# Side-chain substitutions in a minibinder against an XRE-family regulator

The target is an HTH-type transcriptional regulator of the XRE family, or possibly one domain of it.

Target sequence: MIGYRIKELRKEKDITQKELATFLGLTPKMISFYEKEERFPPHDIILKLSDFFNVSTDYLLGKVNVKNIDNLSELELIENLNFSDDIKEALKLISELSPSSQEKMFKIAKVFLEEELNEKK

Starting binder sequence: SAQLELLYNAITAREASASAAIKEKEKDRLLRQVIRELQKEMEAEGEESESVKRKKRELERLQAQKNYYRKVKRESLERIRAIQAAQQ

Predicted starting complex, target first:
């Protein structure tokens, strides 16, 4: 299990066994042993892999099938807040824009909201 | 109003998360570049050269910076979740 997941993560990051070995301070042969499950990585190597690939140690060890808990988008979280129907509809329409357009809309909205909320002196 | 404050807080948390994600991705790109540079320097100068040792420290620094921005991103998303939980 861990060998398959190390290989999959390495390929997703588009690095070679030699490059991963360089990061870990190991030989490429040792990375090959881990990926083929001919050897089991020591605890400190598992922690370094977790940090490098941004996955939990439980994922690497096969306890869970989810790489991390940050799968829900920020926009989906915001859409689930207790807004009025008008604001919810506006947020839904914004969600259909390109990522670059979404960023522009939110940047502009923040400026207007700051002015509106801080208008009093 | 309560709706404007809710929207402002949500947008601000989203912006912090998005900004941290961009910085995390940039640190990851630099980390991969430094790994390749370190590999070449080790082949040319050996593993014990001062240049190689300096590169290894740079690699550690970049990984720490990447971890920092990943933490900021996670905390920003958790602020949105906290707002959601408060609404019940």
């Amino acid at each position: 299990m861990i060998g398959y997941r190390i290989k999959e993560l390495r390929k997703e990051k588009d690095i070679t066994q030699k490059e991963l070995a360089t990061f870990l301070g190991l030989t490429p042969k040792m990375i090959s042993f881990y990926e083929k499950e001919e050897r089991f990585p020591p605890h400190d190597i598992i922690l370094k892999l977790s940090d490098f690939f941004n996955v939990s140690t439980d994922y690497l060890l096969g306890k869970v099938n989810v790489k991390n808990i940050d799968n829900l988008s920020e926009l989906e979280l915001i859409e689930n807040l207790n807004f009025s129907d008008d604001i919810k509809e506006a947020l839904k329409l914004i969600s259909e824009l390109s990522p670059s357009s979404q960023e522009k809309m939110f940047k502009i909205a923040k400026v207007f909201l700051e002015e509106e909320l801080n208008e009093k002196k | 109003s309560a709706q404007l404050e809710l929207l402002y807080n949500a947008i601000t948390a989203r912006e912090a998360s998005a900004s941290a994600a961009i910085k995390e991705k940039e640190k990851d790109r630099l980390l991969r570049q430094v790994i390749r540079e370190l590999q070449k320097e080790m082949e040319a100068e050996g593993e014990e050269s001062e240049s190689v040792k300096r590169k290894k420290r740079e690699l550690e620094r970049l990984q720490a910076q990447k971890n920092y921005y990943r933490k900021v991103k996670r905390e920003s998303l958790e602020r949105i979740r906290a707002i959601q939980a408060a609404q019940q």

All structures and binding effects here are computed, and would need experiments to confirm them.

## 1. What does arginine 74 to isoleucine do to the binder?

Prediction: The calculation disfavors it. In the binder's second helix, Arg74 only grazes the target's Asp70, while isoleucine rests against it. Binder Lys73 gains a salt bridge to that aspartate, but Glu24 comes near its like charge, and Arg70 loses a hydrogen bond to the target's Asp51 backbone. These costs may outweigh the gains.

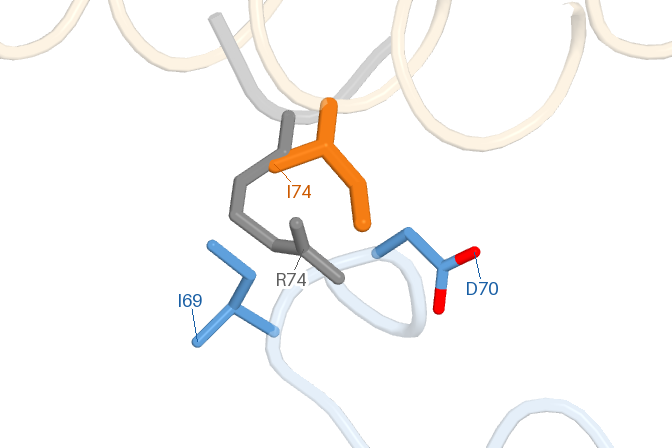
Arginine 74 to isoleucine beside target Ile69 and Asp70, with the old side chain gray, the new one orange and target residues blue. Only one of the repeated predictions is pictured each time, with dashes for its possible hydrogen bonds; only those that persist from model to model count as bonds in the text.

## 2. What follows from glutamate 5 to lysine?

Prediction: Computed binding is about the same, so the starting design stays. Both side chains lie against the target's Leu117 from the binder's first helix. Lysine also approaches the positive target Lys121, with little apparent penalty.

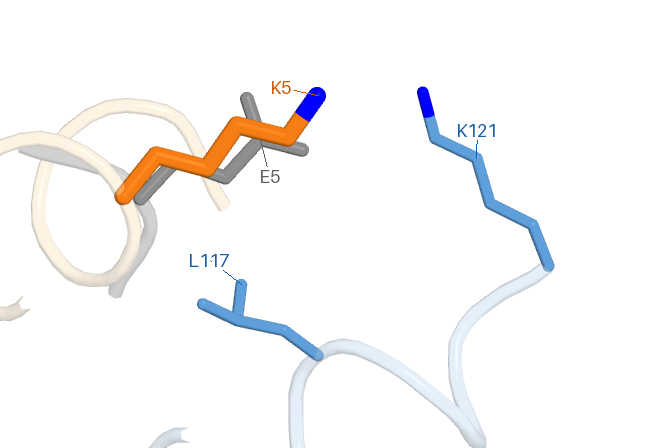
Glutamate 5 to lysine, with target Leu117 and Lys121.

## 3. How does arginine 32 to alanine fare with arginine 70 to tyrosine?

Prediction: The pair is predicted to impair binding. Binder Arg32 lies along the target's Ile15 and Lys13, despite sharing the lysine's charge, and Arg70 hydrogen-bonds to target Asn54 and the Asp51 backbone. The mutant cannot be placed reliably, so its contacts and each substitution's share are unknown.

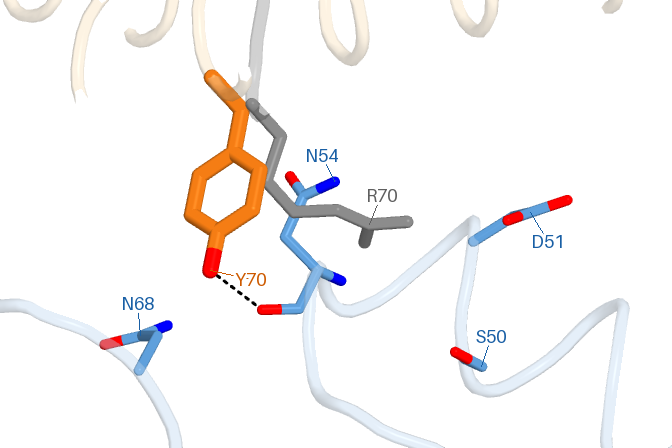
Arginine 70 to tyrosine, with target Ser50, Asp51, Asn54 and Asn68.

## 4. What is the effect of arginine 14 to asparagine?

Prediction: The calculation is indifferent, and Arg14 stays. Asparagine, in the first helix, keeps contact with the target's Ile78 and Phe106 but gives up Glu74 and a salt bridge to Glu103. New contacts elsewhere, such as binder Ile11 against target Lys110, may compensate.

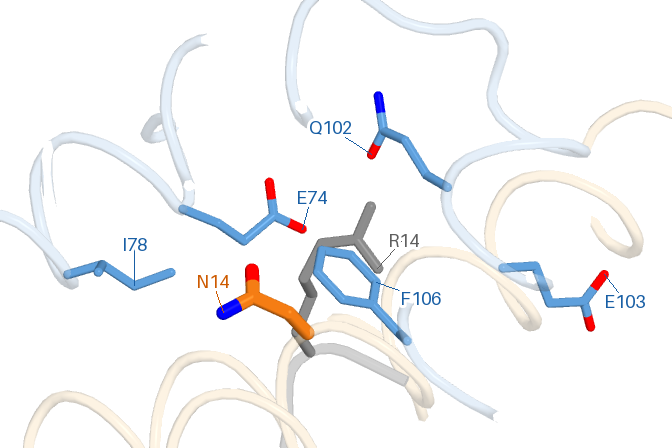
Arginine 14 to asparagine, with target Glu74, Ile78, Gln102, Glu103 and Phe106.

## 5. What about isoleucine 35 to arginine with glutamine 63 to valine?

Prediction: This mutant is predicted to destabilize the complex severely. Binder Ile35 nestles among the target's Glu19, Thr22, Phe23 and Phe52, while Gln63, on the second helix, touches Phe23 and hydrogen-bonds to the Asp51 backbone. Arginine could bring charge into a greasy patch, and valine's side chain cannot hydrogen-bond. Either might matter, but no dependable bound structure emerges.

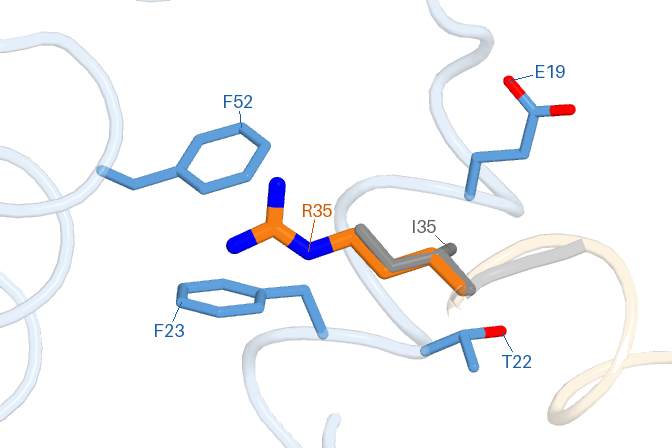
Isoleucine 35 to arginine, overlaid on the earlier pose, with target Glu19, Thr22, Phe23 and Phe52.

## 6. What happens with serine 17 to threonine?

Prediction: Modelled binding hardly changes, and serine is retained. Binder Ser17 hydrogen-bonds to the target's Glu74, which threonine only brushes. Along the same helix, Leu6, Ala10 and Ile11 gain contacts while Gln3 loses some, perhaps evening things out.

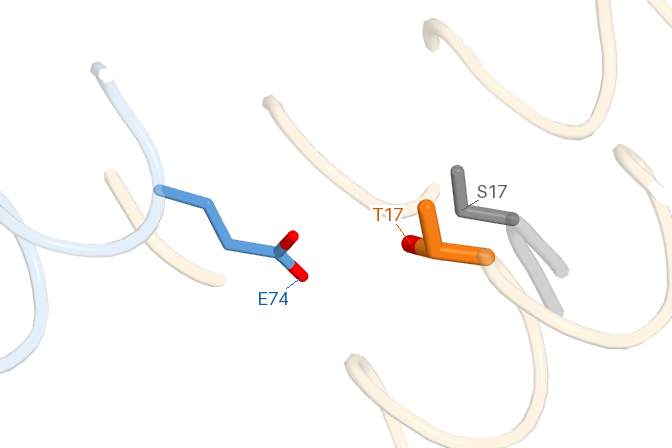
Serine 17 to threonine, with target Glu74.

## 7. How do glutamate 15 to arginine and glutamate 24 to arginine combine?

Prediction: The calculation strongly disfavors them, and the binding position becomes uncertain. Binder Glu15 forms a salt bridge with the target's Lys110, whereas Glu24 scarcely reaches target Asn54. Repulsion between Arg15 and that lysine is plausible, though neither substitution is tested alone.

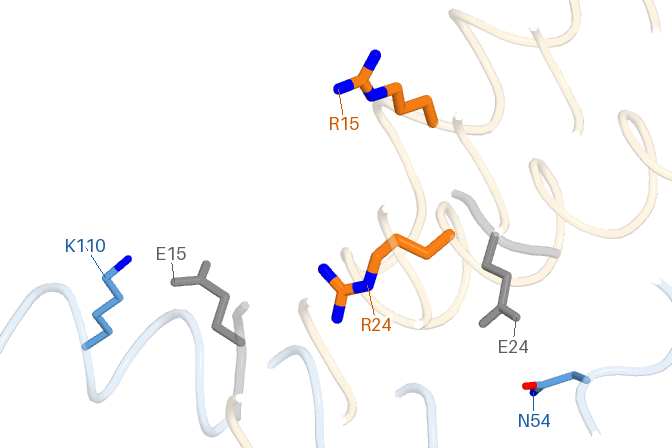
Glutamates 15 and 24 to arginine, overlaid on the earlier pose, with target Asn54 and Lys110.

## 8. What does isoleucine 35 to valine do?

Prediction: It is predicted to impair binding. Valine, one carbon smaller, still meets the target's Glu19 and Phe23 but no longer reaches Thr22 or Phe52. This spot seems to need enough hydrophobic bulk to fill it.

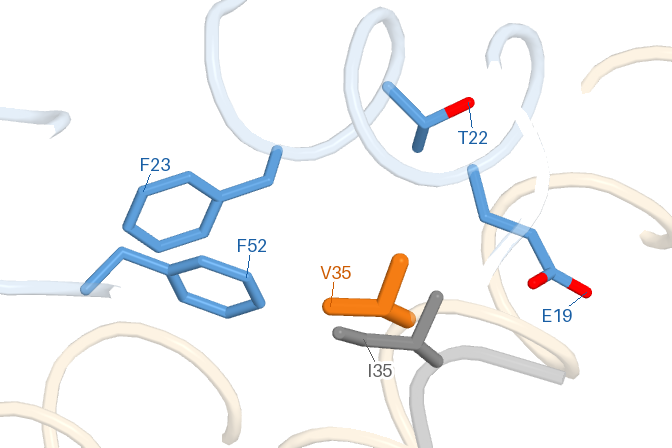
Isoleucine 35 to valine, with target Glu19, Thr22, Phe23 and Phe52.

## 9. What comes of leucine 6 to isoleucine with arginine 74 to proline?

Prediction: A large loss of stability is predicted for the complex. Binder Leu6 leans on the target's Phe83, and Arg74 skims target Asp70. Proline lacks the backbone NH that a helix relies on and could distort the second helix. With both substitutions present and no trustworthy placement, that remains an inference.

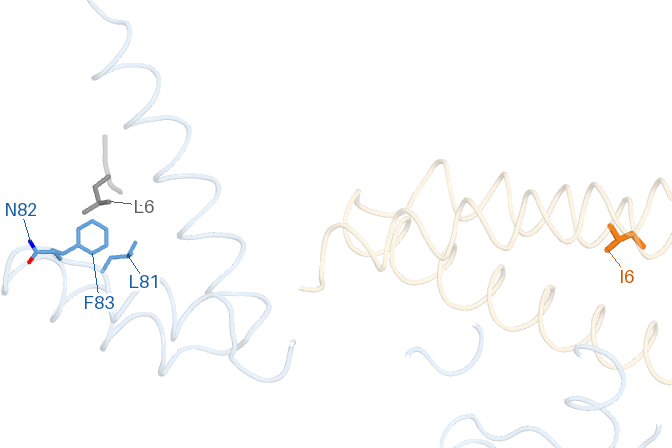
Leucine 6 to isoleucine, overlaid on the earlier pose, with target Leu81, Asn82 and Phe83.

## 10. How does isoleucine 35 to valine fare with glutamate 43 to arginine?

Prediction: The combination is disfavored by the calculation, and its contacts are unresolved. Arginine would replace binder Glu43's salt bridge to the target's Lys18 with a like-charged pairing. However, Val35 is already disfavored alone, so any extra cost from Arg43 is unclear.

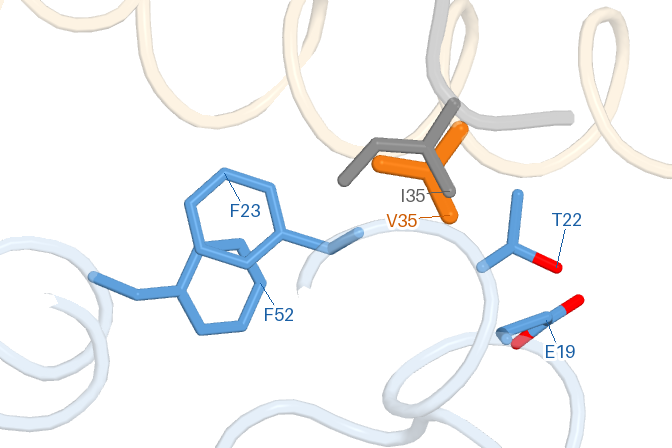
Isoleucine 35 to valine, with target Glu19, Thr22, Phe23 and Phe52.

## 11. What follows from aspartate 28 to glutamate?

Prediction: The substitution is predicted to impair binding sharply. Asp28, in the binder's first helix, makes a salt bridge with the target's Lys13. Glutamate keeps the charge and adds just one methylene, yet the mutant finds no convincing bound arrangement. The site may demand aspartate's exact reach.

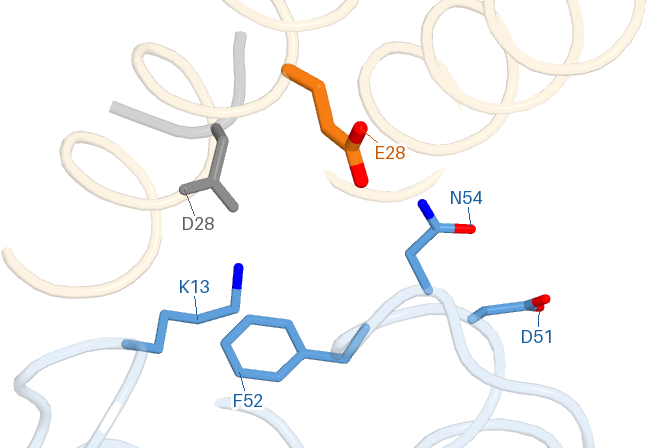
Aspartate 28 to glutamate, overlaid on the earlier pose, with target Lys13, Asp51, Phe52 and Asn54.

## 12. What about aspartate 28 to leucine with arginine 74 to lysine?

Prediction: This mutant is heavily disfavored by the calculation, with no reliable placement. Leucine cannot form the salt bridge to the target's Lys13, while Lys74 preserves the positive charge that sat near target Asp70. Given the previous mutant, position 28 is the likelier cause.

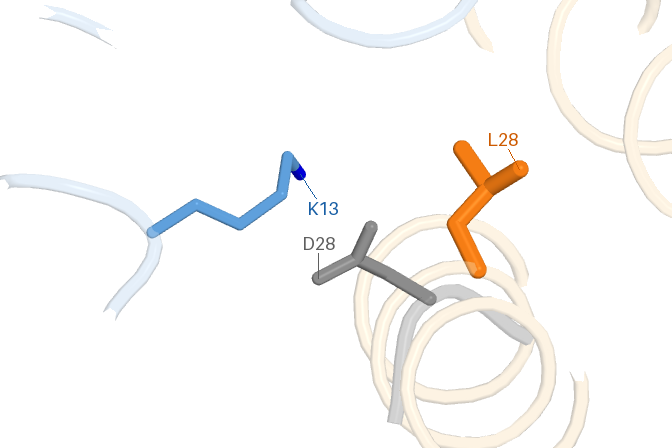
Aspartate 28 to leucine, overlaid on the earlier pose, with target Lys13.

## 13. What is the effect of threonine 12 to glutamate?

Prediction: Predicted stability is essentially unchanged, so threonine stays. Binder Thr12 has only glancing contact with the target's Lys110, and glutamate forms a salt bridge to it. Binder Glu15 already pairs with that lysine and now loses its packing there, so the acids may be sharing one partner.

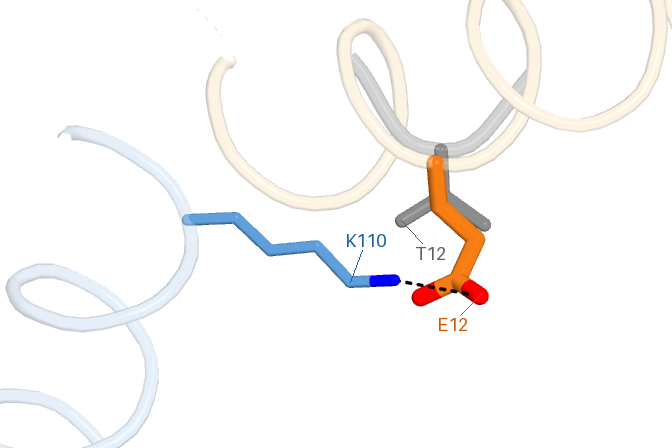
Threonine 12 to glutamate, with target Lys110.

## 14. What happens with isoleucine 80 to alanine?

Prediction: The complex is predicted to be destabilized. Ile80, late in the binder's second helix, covers the target's Leu77 and Ile78. Alanine's methyl is probably too small for that hydrophobic surface, though the mutant's position is too uncertain to confirm this.

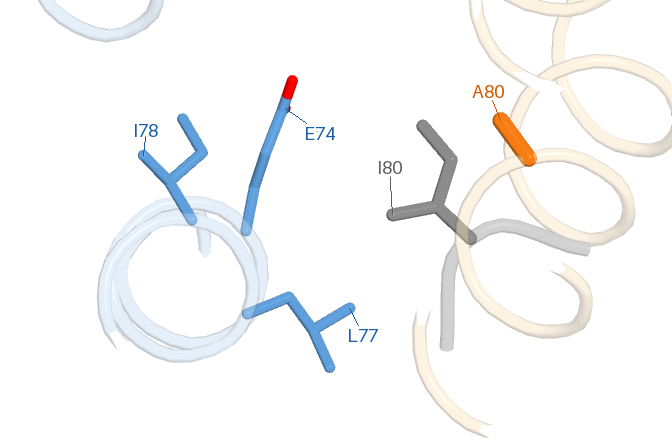
Isoleucine 80 to alanine, with target Glu74, Leu77 and Ile78.

## 15. What does glutamine 39 to isoleucine do?

Prediction: It is predicted to improve binding, and this mutant becomes the best design so far. Gln39, a helical turn beyond Ile35, touches the target's Lys18 and hydrogen-bonds to its backbone. Isoleucine gives up that bond but fits against Lys18, Glu19 and Thr22, whose carbon atoms can accommodate a nonpolar neighbor. Broader packing may explain the gain, although distant contacts also shift: binder Leu4 and Ile11 gain some, and Arg14 loses its salt bridge to target Glu103.

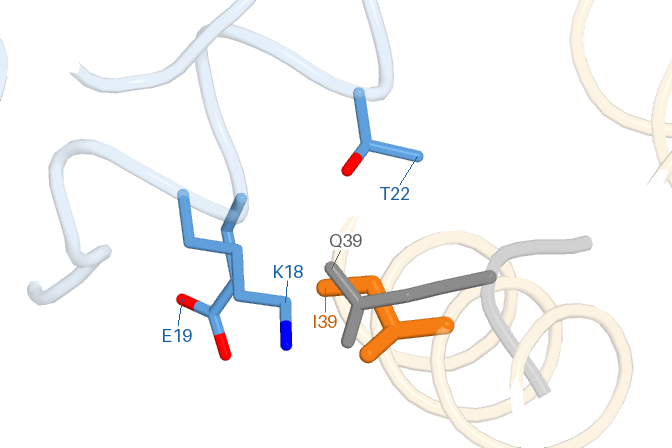
Glutamine 39 to isoleucine, with target Lys18, Glu19 and Thr22.

## 16. With Ile39 in place, what comes of serine 17 to phenylalanine and aspartate 28 to serine?

Prediction: Against the best design so far, the pair is strongly disfavored by the calculation. Phe17 trades a hydrogen bond to the target's Glu74 for packing against Glu74 and Leu77. Ser28 loses the salt bridge to target Lys13 and finds no lasting partner. That loss fits the other mutants at position 28, though Phe17 could also contribute.

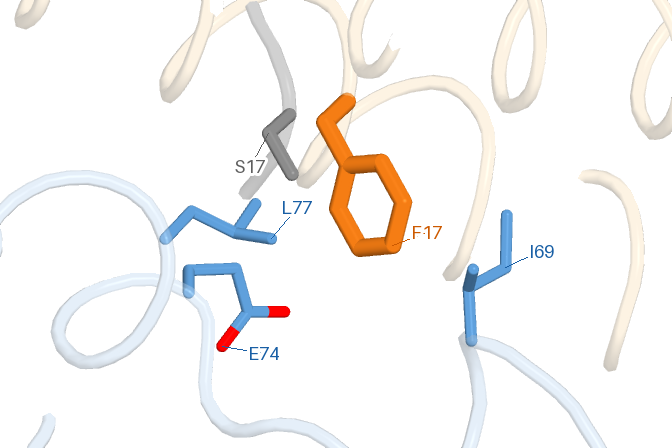
Serine 17 to phenylalanine, with target Ile69, Glu74 and Leu77.

## 17. On the Ile39 design, how does alanine 10 to valine fare with leucine 31 to glutamine?

Prediction: Together they are predicted to stabilize the complex, and both are kept. Binder Ala10 touches the target's Phe83, and the larger valine reaches Leu81 too. Gln31 retains leucine's contact with target Phe52 but loses Phe23. Elsewhere, binder Arg14 gains a hydrogen bond to target Ser95, while Ser17 loses its bond to Glu74. Fuller hydrophobic packing at position 10 is an appealing explanation, but neither substitution can be credited alone.

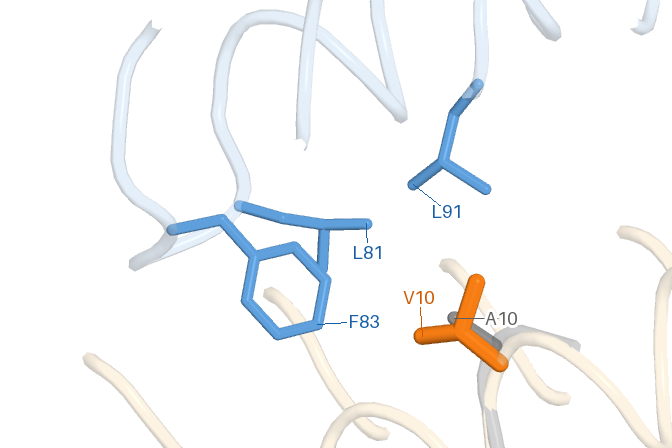
Alanine 10 to valine, with target Leu81, Phe83 and Leu91.

## What does this target want from a binder?

The best design overall carries Val10, Gln31 and Ile39. The calculation favors it by a wide margin over the start and models its interface with confidence.

Final binder sequence: SAQLELLYNVITAREASASAAIKEKEKDRLQRQVIRELIKEMEAEGEESESVKRKKRELERLQAQKNYYRKVKRESLERIRAIQAAQQ

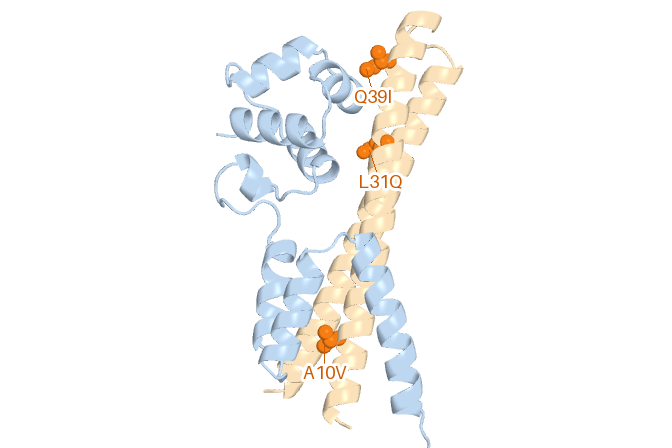
The final complex, with the target pale blue, the binder pale orange and the substituted side chains as orange spheres.

The predictions favor well-fitted hydrophobic side chains in two regions. Binder Ile35 and Ile39 cover the target surface formed by Lys18, Glu19, Thr22, Phe23 and Phe52. Binder Val10 and Ile80 meet the patch around target Leu77, Leu81 and Phe83. Nearby, binder Leu7, Tyr8 and Ile11, never varied here, line the target helix bearing Phe106 and Leu113.

Among polar residues, the predictions most clearly favor aspartate at binder position 28, facing target Lys13. Less directly, they support acids at 15 and 43, opposite target Lys110 and Lys18, and hydrogen-bond donors at 63 and 70 for the target's Asp51 backbone. Binder positions 5, 12, 14 and 17 tolerate at least one alternative.

The calculations argue against shrinking Ile35 or Ile80, replacing Asp28 even with glutamate and, more tentatively, reversing paired charges or putting proline within a helix.